Designing a minibinder against bacterial TsaE

The target is the bacterial tRNA threonylcarbamoyladenosine biosynthesis protein TsaE.

Target sequence: MKKTYTYRLEELDSLAERVISQLQEGVVILKGDLAAGKTTLVKNIAKKLGWSEDVTSPTFSLQQCYGEKLFHYDIYNHGLDHFVSLGMLEELEKPGLHFIEWGSDELVDILVSAGIETVTIEIEKISDDAREYTICTH

Starting binder: QNLSKEERRRLILKYLDIFYNNPDKMTIIEFGKDYMVVKRLARGLPDYSKDLKKIKKLYKEERKKRQ

In silico complex, binder last:
Amino acid sequence: MKKTYTYRLEELDSLAERVISQLQEGVVILKGDLAAGKTTLVKNIAKKLGWSEDVTSPTFSLQQCYGEKLFHYDIYNHGLDHFVSLGMLEELEKPGLHFIEWGSDELVDILVSAGIETVTIEIEKISDDAREYTICTH
Amino acid sequence: QNLSKEERRRLILKYLDIFYNNPDKMTIIEFGKDYMVVKRLARGLPDYSKDLKKIKKLYKEERKKRQ
């Protein structure tokens, strides 16, 4: 199922609630250009789930953990081959929510084939303070 | 998916054949995907526990080669 929504940046609390209502356990794939708001969305979802500390993209690290049940990944710099080579597919089976910035359709295919609940969110900048979010539940 | 136990066993044997006879023909992405799929298929089927351990070892070896 695929639906598109428009949210202002000041409304991201409401978007976070929508995402959480669609997926409590599994993987959220975040797509969008640089500065589209992928990390900001992760921050708002984590905050909604009780995480009060910093959220930054793990662009140069392997994984960031926010407590025991929130995991954050960014595969932009090294790509899917490297991600798999480091054993990270097995990490995605851990209970909780896994946020993957720069995920691909190829990764989505793997996750769905493995029976992992997966949502894709595509973010497109409309203006300085508004984004379009296309949410696909797989 | 709601596959029967017999369908799951048939698919597992197909994957085992690939892992044991043609592992070098897979990219690391294909290997990872197939490993995750066979683990899913074998859930609740204890007959394959030794095969899963062997495949996990092969997968770890292939990952190290590709780092």
């Amino acid at each position: 199922m695929k639906k598109t929504y428009t949210y202002r940046l000041e409304e991201l609390d409401s978007l976070a609630e929508r995402v959480i209502s669609q997926l409590q356990e599994g993987v959220v794939i975040l797509k969008g250009d640089l500065a589209a708001g992928k990390t900001t969305l992760v921050k708002n979802i984590a905050k909604k789930l009780g995480w009060s500390e910093d959220v930054t993209s793990p662009t140069f690290s392997l994984q960031q953990c926010y407590g025991e049940k929130l995991f954050h990944y960014d595969i932009y710099n090294h790509g899917l081959d490297h991600f798999v080579s480091l054993g990270m597919l097995e990490e995605l089976e851990k209970p909780g929510l896994h946020f993957i910035e720069w995920g691909s359709d190829e990764l989505v295919d793997i996750l769905v084939s493995a029976g992992i609940e997966t949502v894709t969110i595509e973010i497109e900048k409309i203006s300085d303070d508004a984004r379009e979010y296309t949410i696909c539940t797989h | 998916q709601n596959l029967s136990k017999e369908e799951r066993r048939r698919l597992i044997l197909k994957y085992l054949d690939i892992f044991y006879n043609n592992p070098d023909k897979m990219t690391i992405i294909e290997f990872g995907k197939d490993y995750m799929v066979v683990k899913r298929l074998a859930r609740g089927l204890p007959d394959y526990s030794k095969d899963l351990k062997k495949i996990k070892k092969l997968y770890k070896e292939e990952r190290k080669k590709r780092q």

Every structure and every effect on binding described here is a computed prediction, not a measurement.

With the starting design as the reference, what do p.Tyr59Phe and p.Arg63Lys do in the binder's third helix? Computed binding stays about level, and neither is kept. Phe59 rests against target Val84 as tyrosine did, suggesting that the hydroxyl is dispensable. Lys63 gives up arginine's salt bridge to target Glu90 and contact with Gly87, but gains a hydrogen bond to the backbone of target Ser85, which may compensate.

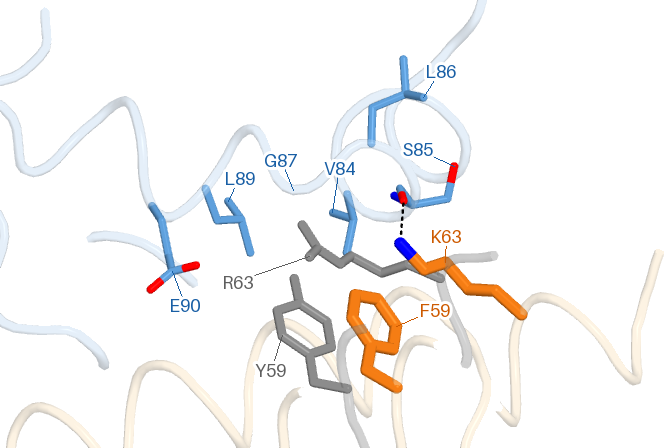
Substitutions p.Tyr59Phe and p.Arg63Lys near target Val84, Ser85 and Glu90, with old side chains gray, new ones orange and target residues blue. Dashes in these pictures mark polar contacts in a single prediction; some don't hold up in repeat predictions, and the text doesn't count them.

What about p.Val37Leu in the second helix, with p.Arg66Ser in the third? The design ranks about the same, so the reference stands. Binder Val37 sits against target Ser113, which the longer leucine only grazes. Binder position 66 hardly reaches target Ser85 with either side chain, so there is probably little to lose there.

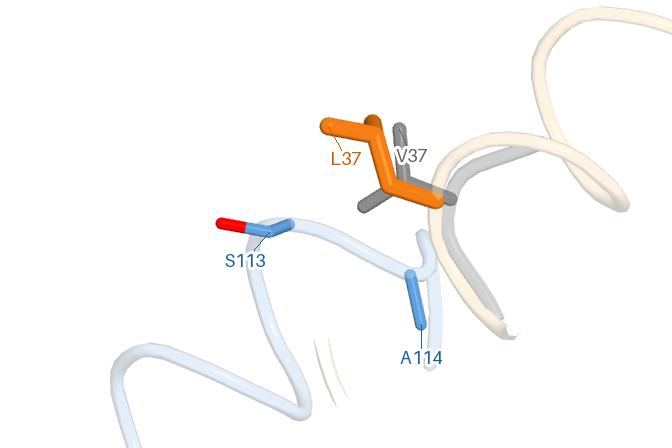
Substitution p.Val37Leu beside target Ser113 and Ala114.

How does the binder fare with p.Lys33His in the second helix and p.Gln67Asn at its tail? It ranks lower. His33 keeps the contact with target Ile110 and hydrogen bonds to Ser113, but lysine's salt bridge to target Asp109 disappears. The shorter Asn67 retains only its hydrogen bond to the target's Ser85 backbone. Lost charge pairing or lost packing at the tail could be responsible.

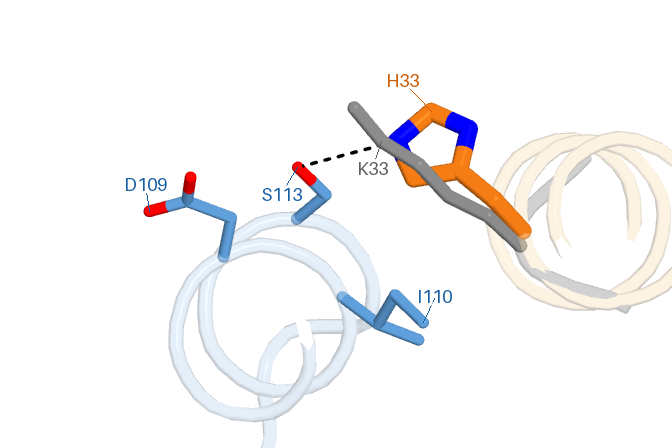
Substitution p.Lys33His with target Asp109, Ile110 and Ser113.

What happens when p.Arg63His and p.Arg66Tyr put two rings on the third helix? Computed binding goes down. Both rings lie against target Ser85, and His63 hydrogen bonds to its backbone, but binder Gln67 loses its own bond there. The salt bridge from binder position 63 to target Glu90 also goes, and the new contacts apparently fail to repay these losses.

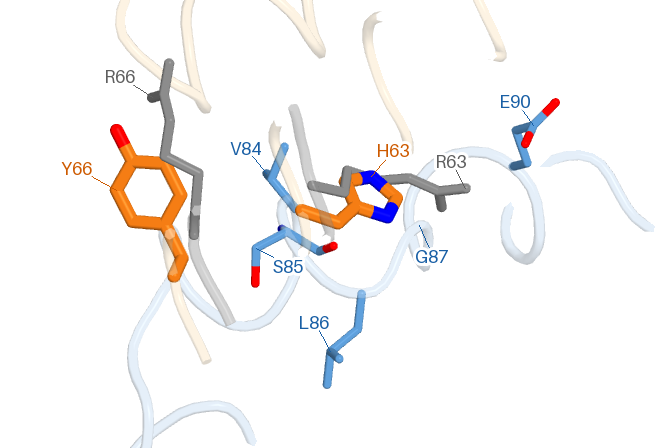
Substitutions p.Arg63His and p.Arg66Tyr around target Ser85, Leu86 and Glu90.

What follows from p.Ile28Asn and p.Lys33Tyr in the second helix? The design ranks far lower, with no reliable placement on the target. In the reference, binder Ile28 leans on target Asp81 and binder Lys33 pairs with target Asp109. Removing a nonpolar side chain and a positive charge may undermine both contacts, but their effects cannot be separated.

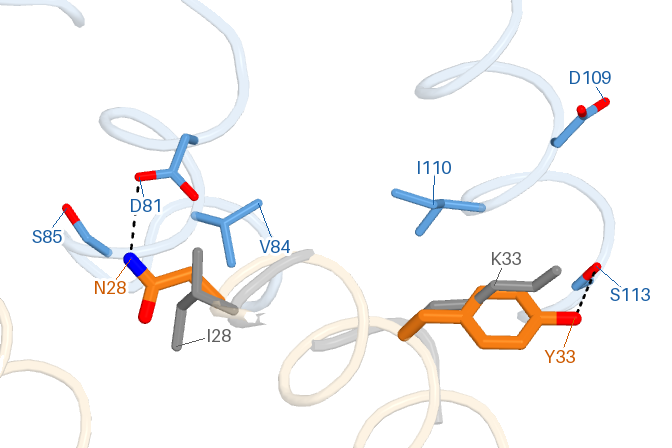
Substitutions p.Ile28Asn and p.Lys33Tyr, with target Asp81, Asp109 and Ile110.

And if p.Val37Asn and p.Arg63Thr bring small polar side chains to both helices? The result is expected to be a much weaker binder, and its position is too uncertain to read contacts from. Asparagine may be a poor replacement for valine against target Ser113, while threonine lacks the reach and charge that let arginine pair with target Glu90.

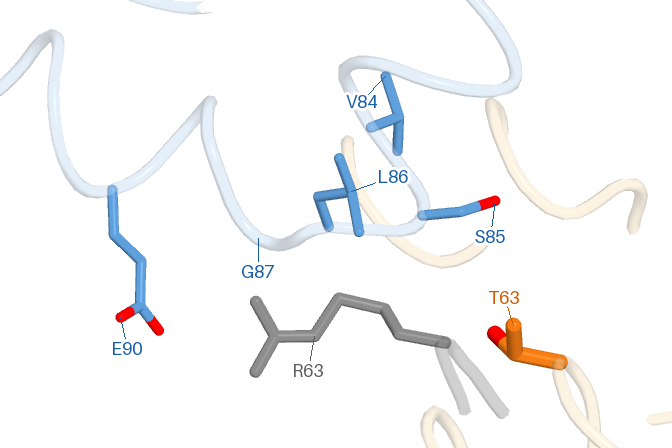
Substitution p.Arg63Thr near target Ser85, Gly87 and Glu90.

How does p.Lys33Tyr behave alongside p.Tyr35His in the same helix? Computed binding drops sharply, and no dependable complex emerges. The charge facing target Asp109 is removed again, while the binder ring lying against target Glu90 shrinks. Suspicion gathers around the loss of binder Lys33, although it has never changed alone.

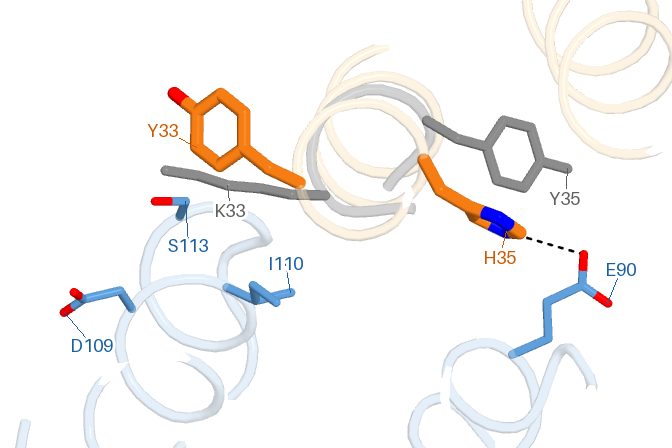
Substitutions p.Lys33Tyr and p.Tyr35His, with target Glu90, Asp109 and Ile110.

What comes of p.Met36Trp in the second helix, together with p.Arg63Gln? The pair is computed to be strongly unfavorable, leaving the binding arrangement unresolved. In the reference, binder Met36 fits among target Leu89, Glu93 and Ala114. A bulky, rigid indole may not fit where flexible methionine does, though glutamine also removes a charge near target Glu90.

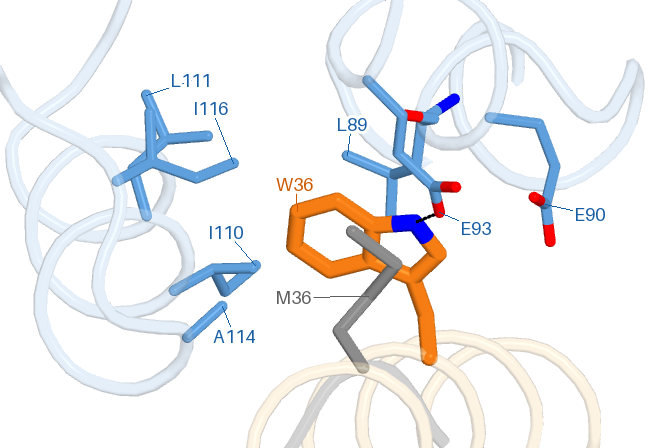
Substitution p.Met36Trp among target Leu89, Glu93 and Ala114.

Where do p.Ile29Thr, early in the second helix, and p.Arg63Ile lead? The modelled interface deteriorates. Binder Ile29 spans target Leu80, Asp81 and Glu106, whereas the smaller threonine keeps Leu80, hydrogen bonds to Asp81 and loses Glu106. Binder Ile63 holds on to target Ser85 alone. Reduced coverage at either site could explain the decline, and the starting design remains the reference.

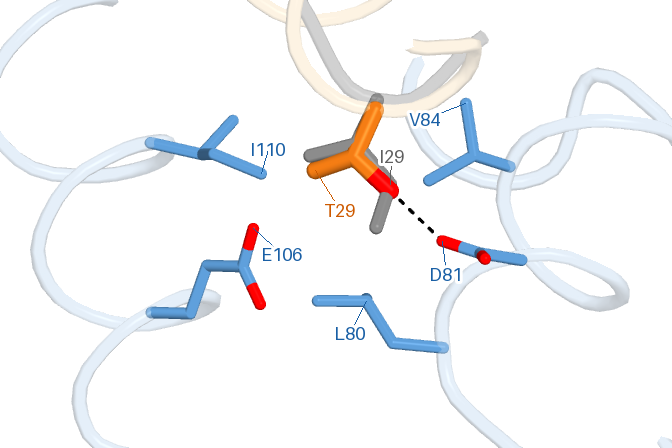
Substitution p.Ile29Thr beside target Leu80, Asp81 and Glu106.

What if all three helices change, through p.Tyr15Lys, p.Arg40Tyr and p.Arg63Met? The modelled interface improves, and this design becomes the reference. Binder Lys15, like the tyrosine before it, has no lasting contact with the target. Tyr40 loses arginine's hydrogen bond to the target's Ser113 backbone but still covers Ala114 and Gly115, small residues that may suit a flat ring. Met63 touches only target Ser85, while binder Ile28 and Met36 gain contacts with target Ser85 and Glu90, respectively. No single substitution can take the credit.

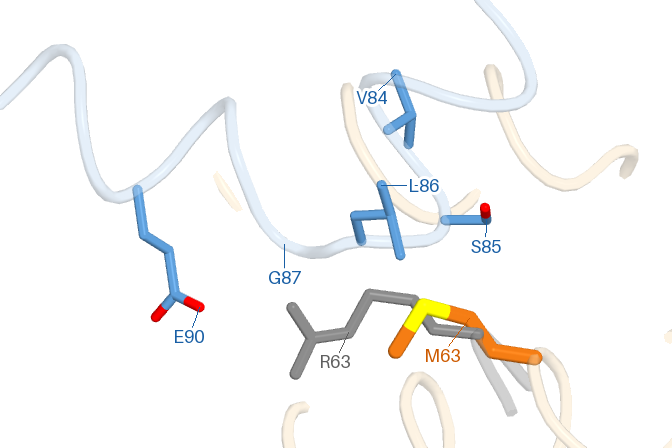
Substitution p.Arg63Met with target Ser85, Gly87 and Glu90.

On this new reference, what is the effect of p.Ile29Val and p.Met36Arg? Computed binding goes down steeply, and the binder cannot be placed with confidence. Valine trims the side chain facing target Leu80. Arginine might seem suited to target Glu90 and Glu93, but methionine also contacts the nonpolar Leu89, where a charged group could be costly to bury.

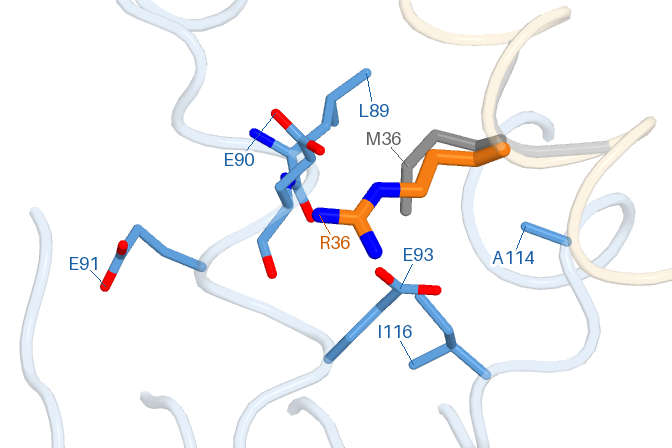
Substitution p.Met36Arg, laid onto the earlier design's pose, near target Leu89, Glu90 and Glu93.

What does p.Lys33Tyr do when paired with p.Tyr40His? The design ranks far lower. Tyr33 contacts target Ile110 and hydrogen bonds to Ser113, but cannot form the salt bridge with Asp109. His40 stays over target Ala114 and Gly115, adding a hydrogen bond to the Ala114 backbone. These new bonds seem unable to make up for the missing charge, the smaller ring at binder position 40, or both.

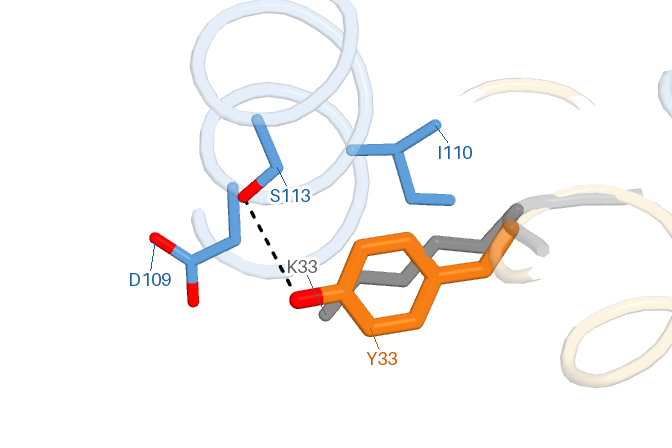
Substitution p.Lys33Tyr facing target Asp109, Ile110 and Ser113.

How about p.Val37Ile and p.Tyr40Glu, a helical turn apart? This variant is expected to bind much more weakly, and its contacts cannot be trusted. Isoleucine adds bulk where valine meets target Ser113. Glutamate replaces the ring over target Ala114 and Gly115 with a negative charge, which this acidic face of the target may repel.

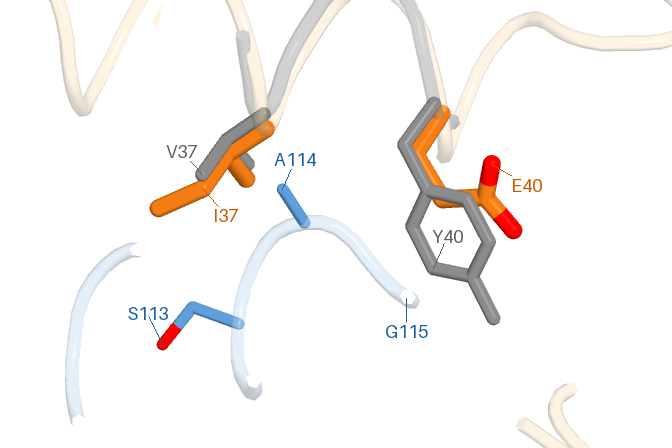
Substitutions p.Val37Ile and p.Tyr40Glu by target Ser113, Ala114 and Gly115.

What happens when p.Ile29Val returns, now with p.Lys14Gln in the first helix? Computed binding is essentially unchanged, and the reference stays. Binder position 14 makes no steady target contact in either form, and Val29 preserves the contacts with target Leu80, Asp81 and Glu106. Since valine is tolerated here, p.Met36Arg is the likelier cause of the collapse in the round that paired them.

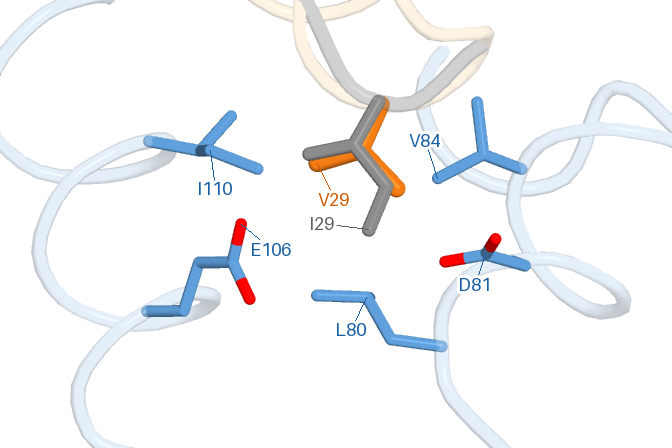
Substitution p.Ile29Val against target Leu80, Asp81 and Glu106.

What results from p.Leu13Lys in the first helix, with p.Met63Arg restoring the original arginine? The design ranks higher, and both are carried forward. Arg63 regains target Gly87 and the salt bridge to Glu90, while binder position 13 has no stable contact before or after. The bridge may help, as may added positive charge near an acidic surface, but this round cannot distinguish them.

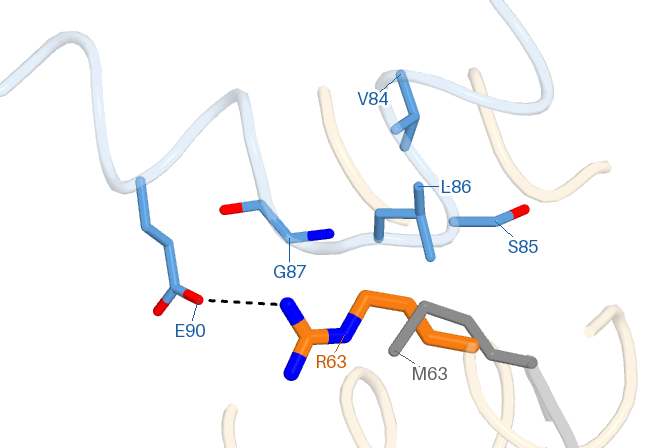
Substitution p.Met63Arg near target Ser85, Gly87 and Glu90.

What should we expect from p.Phe19Leu in the first helix and p.Lys56Arg in the third? Computed binding goes up, giving a new reference. Neither residue at binder position 19 engages the target steadily, and both at position 56 merely brush target Glu90. Binder Ile28 shifts from target Asp81 to Val84, and binder Arg63 loses its salt bridge. The contacts do not explain this gain.

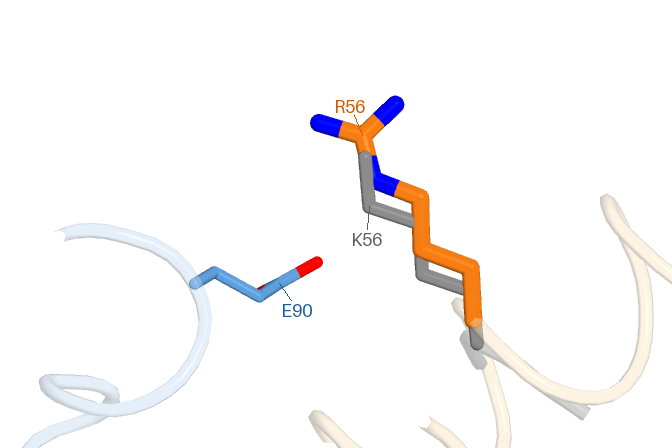
Substitution p.Lys56Arg and target Glu90.

How do p.Tyr35Arg and p.Lys39Arg fare in the second helix? They are computed to be highly unfavorable, with no credible bound arrangement, and are discarded. In the reference, binder Tyr35 lies against target Glu90 and hydrogen bonds to it, while binder Lys39 bridges target Glu90 and Glu93. Shape probably matters here as well as charge.

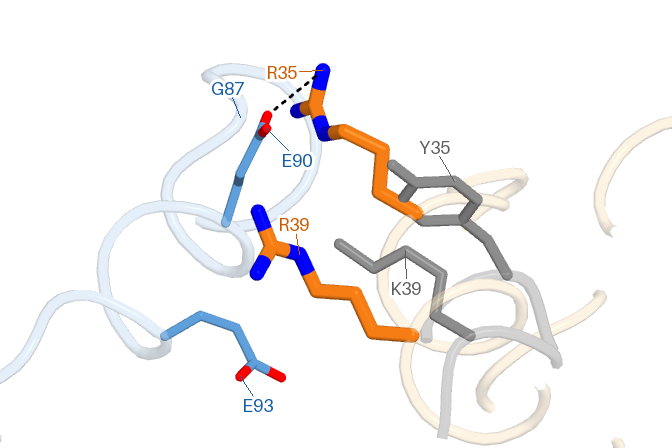
Substitutions p.Tyr35Arg and p.Lys39Arg with target Gly87, Glu90 and Glu93.

The best design therefore carries p.Leu13Lys, p.Tyr15Lys, p.Phe19Leu, p.Arg40Tyr and p.Lys56Arg. It ranks far higher than the start, and its interface is predicted with confidence.

Final binder: QNLSKEERRRLIKKKLDILYNNPDKMTIIEFGKDYMVVKYLARGLPDYSKDLKKIRKLYKEERKKRQ

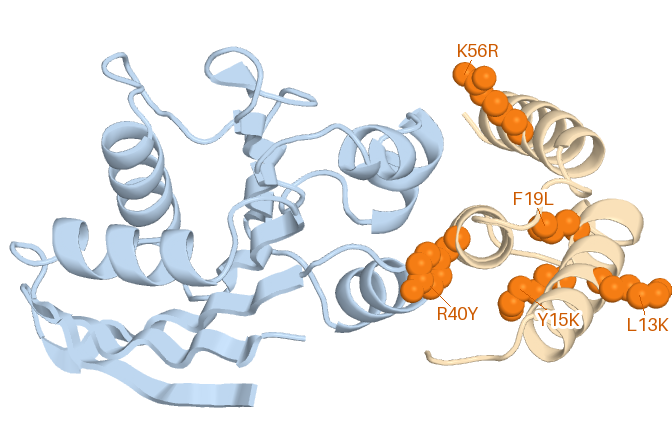
The whole final complex, with the target pale blue, the binder pale orange and side chains that differ from the start as orange spheres.

What, then, does this target want? The predictions favor a second helix that carries most of the interface: nonpolar Ile28 against target Val84, isoleucine or valine at position 29 against target Leu80, flexible Met36 by target Leu89, compact Val37 by target Ser113, and aromatic Tyr40 over target Ala114 and Gly115. Alongside these, binder Lys33 pairs with target Asp109, Tyr35 bonds to target Glu90, and Lys39 bridges target Glu90 and Glu93. Binder Tyr59, Arg63 and Gln67 add support around target Val84 and Ser85, where a long side chain at position 63 appears useful even without a salt bridge.

Because the substitutions come in groups, the cautions are inferences. The predictions disfavor rings at binder position 33, tryptophan or arginine at 36, small polar residues at 28, 29 or 37, histidine or glutamate at 40, and replacing Tyr35 and Lys39 with arginines simply because the target is acidic.